# A minibinder against a nuclear transport factor 2 family protein

The target is a nuclear transport factor 2 family protein, or possibly one domain of it.

Target sequence: MIDTQEGFHKYLHDFNSGNFYDFVPKYYAEDAIFEKTGYTIHGAQNLADHFSQVLSAVVKEEITLIHYIKKDNLVAVELQIELIAIKDGFYIKDRKKGEKEIFYDTGFYNIENNKIVHARVYRRFTDRDTIDLAKMYGKE

Starting binder: GRTRRELQEELRRLARIARKIGKKPEDEDDIEFLKEALKEAKRVYRESKNIFERMMASALIIQIQSALVQIKRRRQ

In silico complex, binder last:
Amino acid sequence: MIDTQEGFHKYLHDFNSGNFYDFVPKYYAEDAIFEKTGYTIHGAQNLADHFSQVLSAVVKEEITLIHYIKKDNLVAVELQIELIAIKDGFYIKDRKKGEKEIFYDTGFYNIENNKIVHARVYRRFTDRDTIDLAKMYGKE
Amino acid sequence: GRTRRELQEELRRLARIARKIGKKPEDEDDIEFLKEALKEAKRVYRESKNIFERMMASALIIQIQSALVQIKRRRQ
């Protein structure tokens, strides 16, 4: 139920727990589409596999809500993602265990029948230090 | 760094790999293609000083990793 701000906080809490084979079917429609820069994942099973076996093989993500906006069945969010490498390996770049990296993403979620049918996530690219938006605005 | 023409050629090569992956590779020849594409994409990421080339390579690596996991599930 990400169609409320409280529901989105719970979505992120469940994501941050890292149990993706339980998390994904709870929030995503079976045929949901998940899009990010340069790749698309079709279907909840493939998305759960991706989070569990590609992402979680190398990193742990902690995602914080900065801003939440909803219009009808469209949810838009601004997110802070902290990546912590739990193993040496490649995810987005080569990482050594213990390394941290902060990203800022914008996401758009279309909802039908209390499930995400289409998620689009955009990552802000920058090669410089940025303001900590979660600290500044993420008290909600 | 690379000349502008060389950069454009490498970006086109990466784009061709991404389109082939979108056709749902399913057999051993497709797996070997993906493994070679993964090696190449990682090499581009590690060697390139061009930020757009690194971004494209990074996204392609994730796409290939996900495709390999999907093939594994279909073969179980």

All structures here, and all judgments of whether binding rises, falls or holds, are computed rather than measured.

## The third helix and the target's loops

The first variant is S58P. Binder S58, in the third helix, packs against target I92 and hydrogen bonds to its backbone. Compared with the starting design, our running best, the change seems to hurt predicted binding. No reliable pose emerges. Proline has no hydroxyl for that bond and tends to distort helices, and either could be responsible.

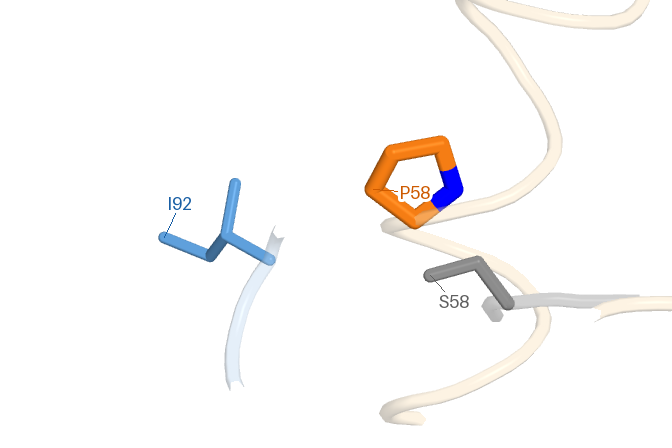
S58P beside target I92, with the old side chain gray, the new one orange and target residues blue, as in all the close-ups. Throughout, dashed lines are the polar contacts of just the one model drawn; the text follows the consensus of the predictions, so the two can differ.

I61R replaces a binder isoleucine that rests against F90, in the same target loop. Compared with the running best, it is predicted to reduce affinity. The binder's placement becomes uncertain, perhaps because a long, charged side chain fits poorly where a compact nonpolar one met the ring.

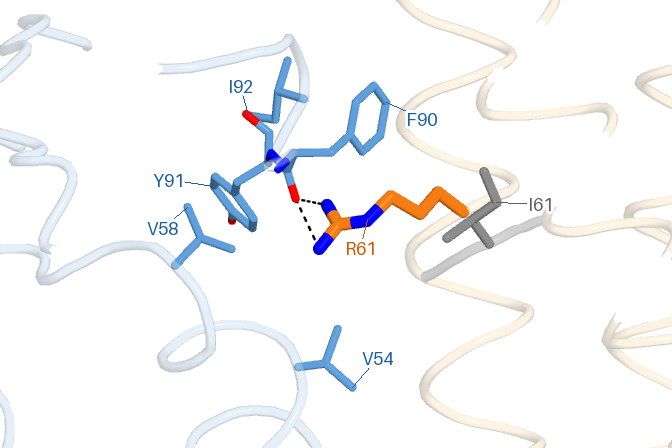
I61R with target V54, V58, F90, Y91 and I92.

Q65H lies one turn along, where the binder's glutamine contacts V54 on a target helix. Predicted binding resembles that of the running best, so the swap is not kept. Histidine also reaches V54, suggesting that either side chain can supply this packing. Binder I51 gains target D132 and L133, and binder F52 gains target M136, while binder K42 loses target F90.

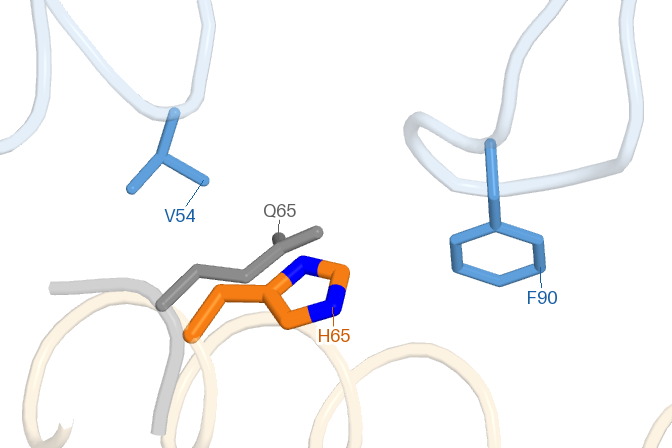
Q65H with target V54 and F90.

A59T alters a binder alanine that lies against target G38, in another loop. One would expect this variant to bind more weakly than the running best. Threonine still meets G38, and binder Q63 gains a hydrogen bond to that glycine's backbone, but binder I51 loses target F125. Packing against glycine means approaching the backbone itself, so a branched side chain may be awkward here.

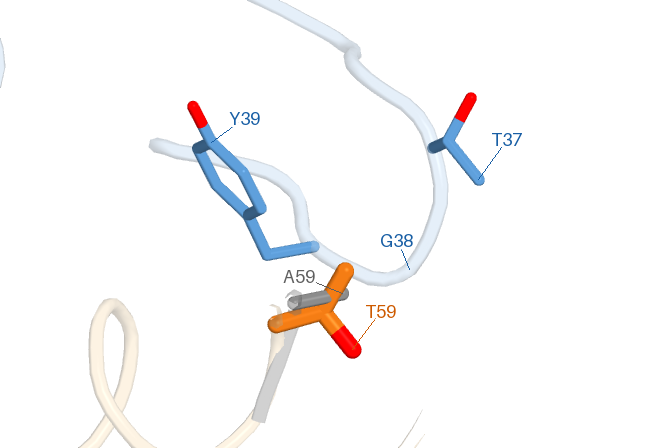
A59T with target T37, G38 and Y39.

A59E puts glutamate at the same contact with target G38. Relative to the running best, it makes a far poorer binder in the prediction. The model cannot settle on a pose, and the side chain's length may be hard to accommodate so near the loop.

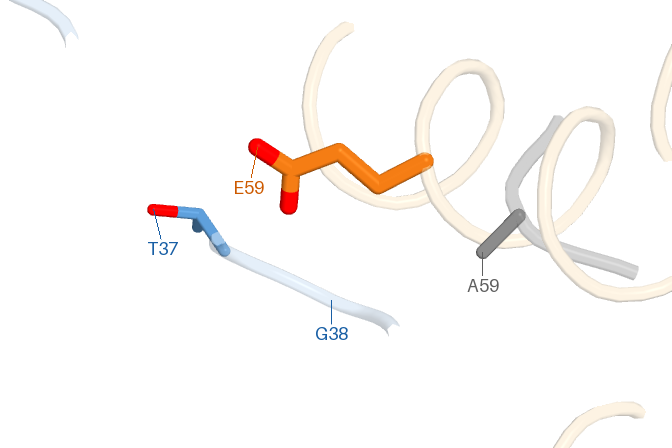
A59E with target T37 and G38.

I61L exchanges the binder isoleucine on target F90 for its isomer. When it is modeled, the complex is destabilized, and no dependable arrangement is found. Leucine is similarly hydrophobic, so nonpolar character alone is evidently not enough, and shape probably matters.

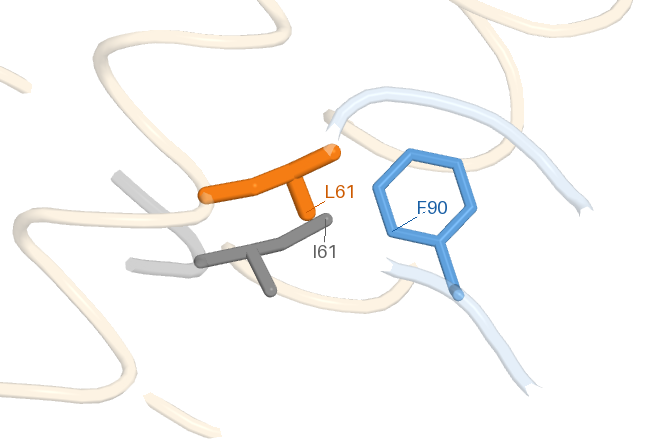
I61L with target F90.

S58F replaces the binder serine that bonds to and packs on target I92. The change seems to weaken predicted binding, and the pose is left in doubt. Like proline, phenylalanine lacks the hydroxyl, and its ring may also crowd the loop.

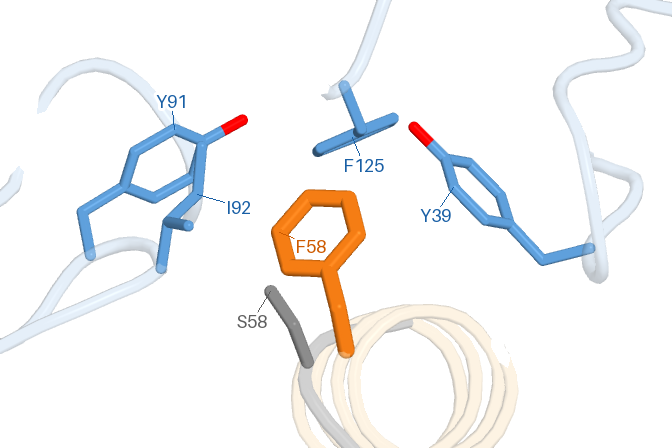
S58F with target Y39, Y91, I92 and F125.

## Flanking contacts and the supporting helices

Y45R is in the binder's second helix, where tyrosine lies against target F90 and K93. Compared with the running best, it is predicted to reduce affinity sharply. There is no trustworthy pose to inspect, but a ring suits both a phenylalanine and the hydrocarbon stem of a lysine. Arginine gives up that ring and could bring positive charge near K93.

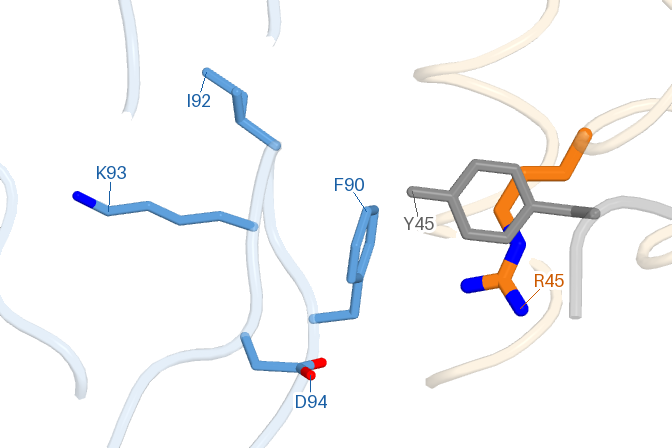
Y45R with target F90, I92, K93 and D94.

R73H changes a residue near the end of the binder's third helix. The arginine packs on target Q45 and D49 and forms a salt bridge with D49. The variant's predicted binding trails that of the running best, and its position on the target is unresolved. Histidine is shorter and mostly neutral, so it probably cannot sustain the bridge.

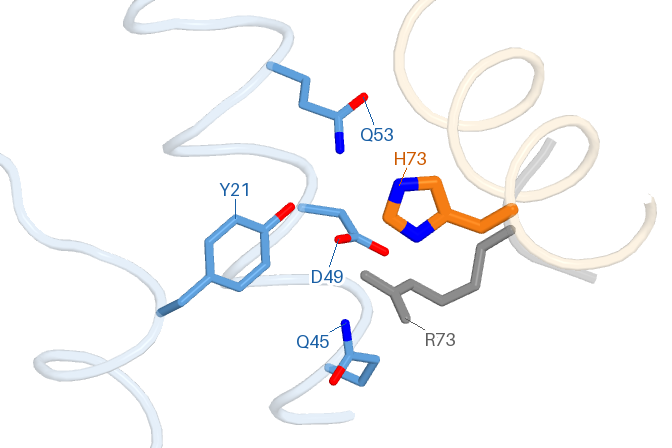
R73H with target Y21, Q45, D49 and Q53.

G22S is in the binder's first helix, where the glycine has no consistent contact with the target. One would expect this variant to bind more tightly, and it becomes the running best. Serine makes no consistent contact either. Elsewhere, binder I62 gains packing on target I92 and binder Q63 bonds to the backbone of target T40, while binder K42 and M55 lose target F90 and F125, respectively. The effect is presumably indirect, though the contacts do not reveal how it arises.

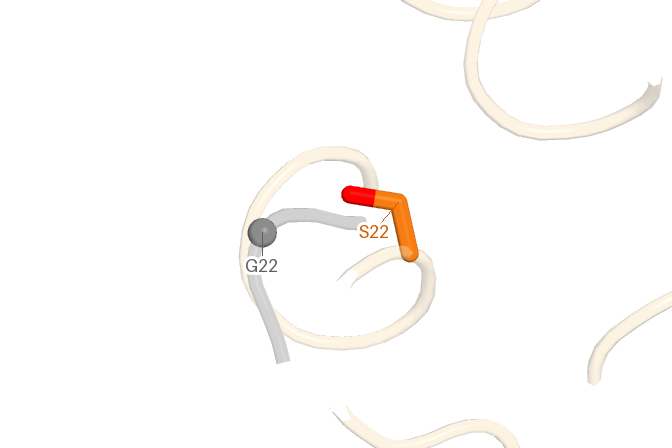
G22S, with the old binder laid onto the new pose and no target residue near enough to draw.

## The middle of the third helix

I62H, made on the design carrying G22S, replaces a binder isoleucine that packs on target Y39 and I92. Relative to the running best, it makes a much poorer binder by prediction. Histidine holds no lasting contact, and the pose shifts. Binder S58 picks up target F90, but binder I51 loses target F125, binder S66 loses its bond to target H50, and binder R73 loses its packing on target Q45. Isoleucine appears to be a hydrophobic anchor that a polar ring cannot replace.

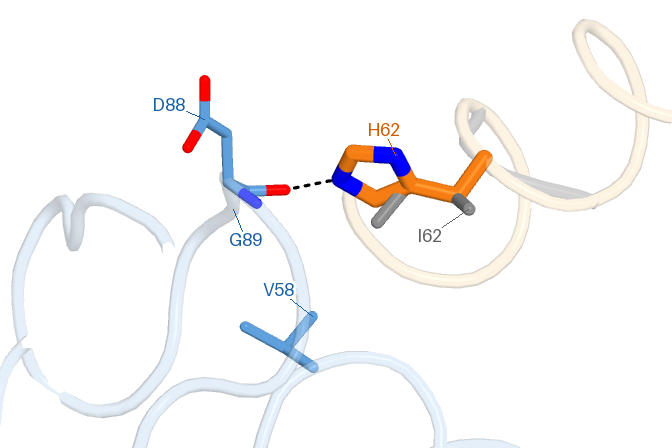
I62H with target V58, D88 and G89, the old binder laid onto the new pose.

A59L puts leucine where the binder's alanine meets target G38. When it is modeled, the complex is strongly destabilized and has no convincing pose. Since both charged glutamate and nonpolar leucine fare badly, size is a likelier explanation than charge.

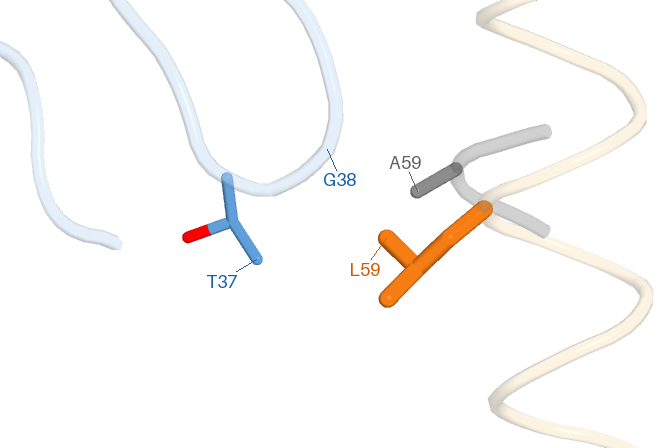
A59L with target T37 and G38.

## Polar and charged contacts

Q70R replaces the binder glutamine that packs on target N46. The change seems to hurt predicted binding severely. Arginine still contacts N46, while binder I62 loses target I92. A longer, charged side chain may disturb how the helix sits, but these modest contact changes do not explain so large a drop.

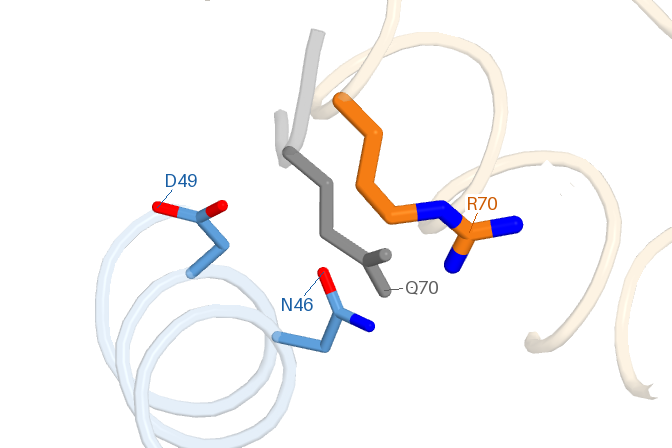
Q70R with target N46 and D49.

R73A removes the binder side chain that packs on target Q45 and pairs with target D49. Compared with the running best, it is predicted to lower affinity. Alanine only grazes D49. Together with the histidine result, this suggests that arginine's reach and charge are useful here.

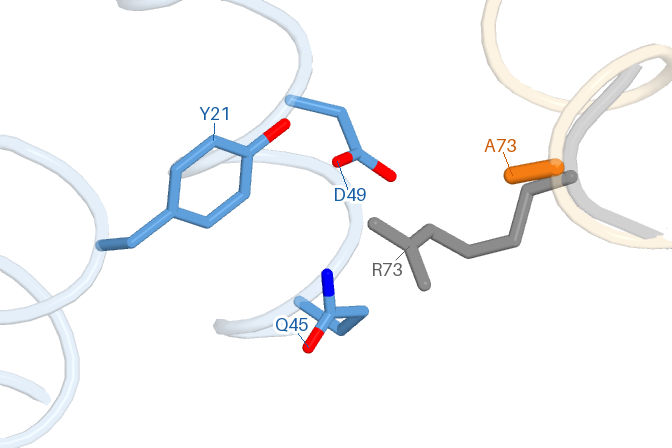
R73A with target Y21, Q45 and D49.

R46E reverses the charge of a second-helix binder residue that forms a salt bridge with target D94. Predicted binding is about level with that of the running best, and the swap is not carried forward. The glutamate now sits near the like-charged D94 at no evident cost, perhaps because water screens the pair. A salt bridge in a model need not contribute much.

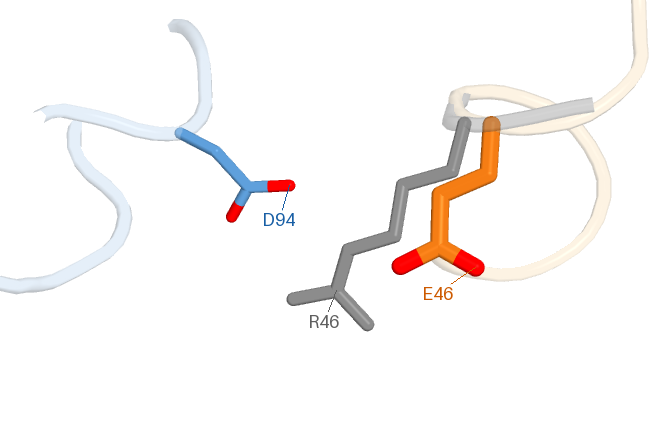
R46E with target D94.

## The helix face beside target F90 and G38

I61A shortens the binder isoleucine that contacts target F90. One would expect this variant to bind more tightly, and it joins G22S in the running best. Alanine still packs on F90. Binder K42 regains F90, binder Q65 bonds to its backbone, and binder S58 gains packing on target I92. Meanwhile, binder I62 loses I92 and binder Q63 loses its bond to target T40. A small side chain may let the loop settle closer, which would fit the poorer results with arginine and leucine, although those were tested before G22S.

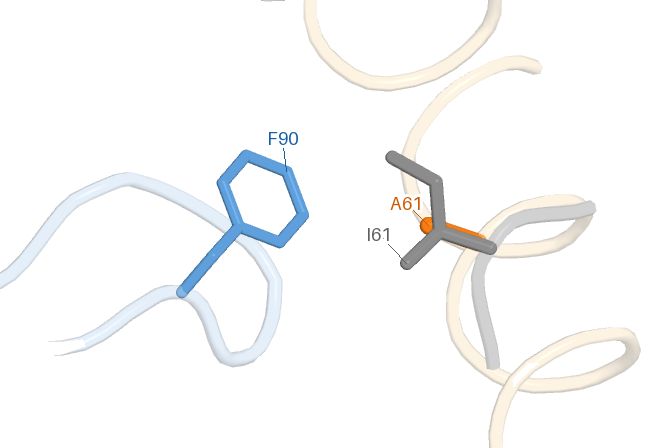
I61A with target F90.

A59D places aspartate at the binder alanine facing target G38. Relative to the running best, it makes a roughly equivalent binder in the prediction, and is not kept. Aspartate maintains the G38 contact, and binder I62 gains target Y91. It is shorter than glutamate and lacks threonine's branch next to the backbone, which may explain the tolerance. I61A is also present now, so the comparison is imperfect.

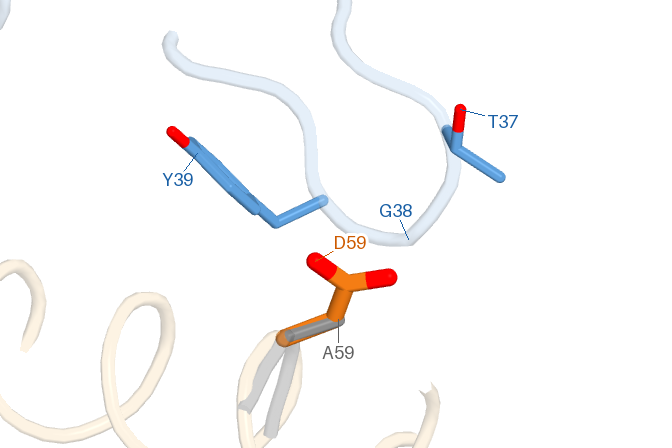
A59D with target T37, G38 and Y39.

A59G removes the binder methyl group that rests on target G38. When it is modeled, the complex is stabilized, and the swap is kept. Glycine only brushes target T37, G38 and Y39. Binder I62 gains target Y91 and binder Q63 recovers its bond to the backbone of target T40, while binder Q65 loses its bond to target F90. Glycine usually costs helix stability, but here the extra room may help its neighbors engage.

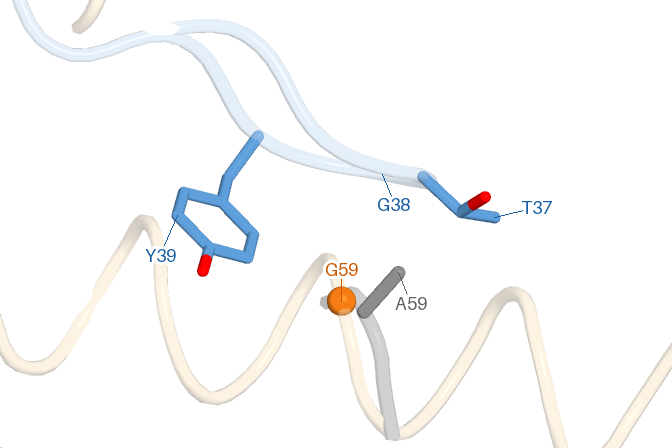
A59G with target T37, G38 and Y39.

## What this target wants from a binder

The best design overall is G22S/A59G/I61A. It is predicted to bind far better than the starting design, and its interface is modeled with confidence.

Final binder: GRTRRELQEELRRLARIARKISKKPEDEDDIEFLKEALKEAKRVYRESKNIFERMMASGLAIQIQSALVQIKRRRQ

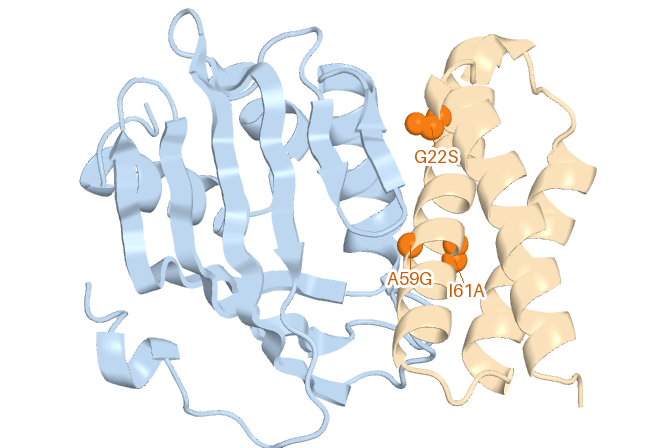
The final complex, with the target pale blue, the binder pale orange and side chains that differ from the start as orange spheres.

The predictions favor a third helix that is slim where it passes the target's loops: glycine at binder position 59, facing target G38, and alanine at 61, beside target F90. They also favor serine at 22, for reasons that remain unclear.

The interface appears to rest on a hydrophobic isoleucine at binder position 62 against target Y39 and Y91, an aromatic tyrosine at 45 against target F90, I92 and K93, and a serine at 58 bonded to the backbone of I92. Along the target's helix, the predictions favor glutamine at binder position 70 beside N46 and arginine at 73 paired with D49. Binder positions 46 and 65 each tolerate the swap tried. Other contacts, including binder Q63 with target T40 and binder S66 with target H50, are present but untested.

The predictions argue against long or branched side chains such as glutamate, leucine and threonine at binder position 59, arginine or leucine at 61, and proline or phenylalanine at 58. They also disfavor histidine at 62, arginine at 45 or 70, and shortening the arginine at 73.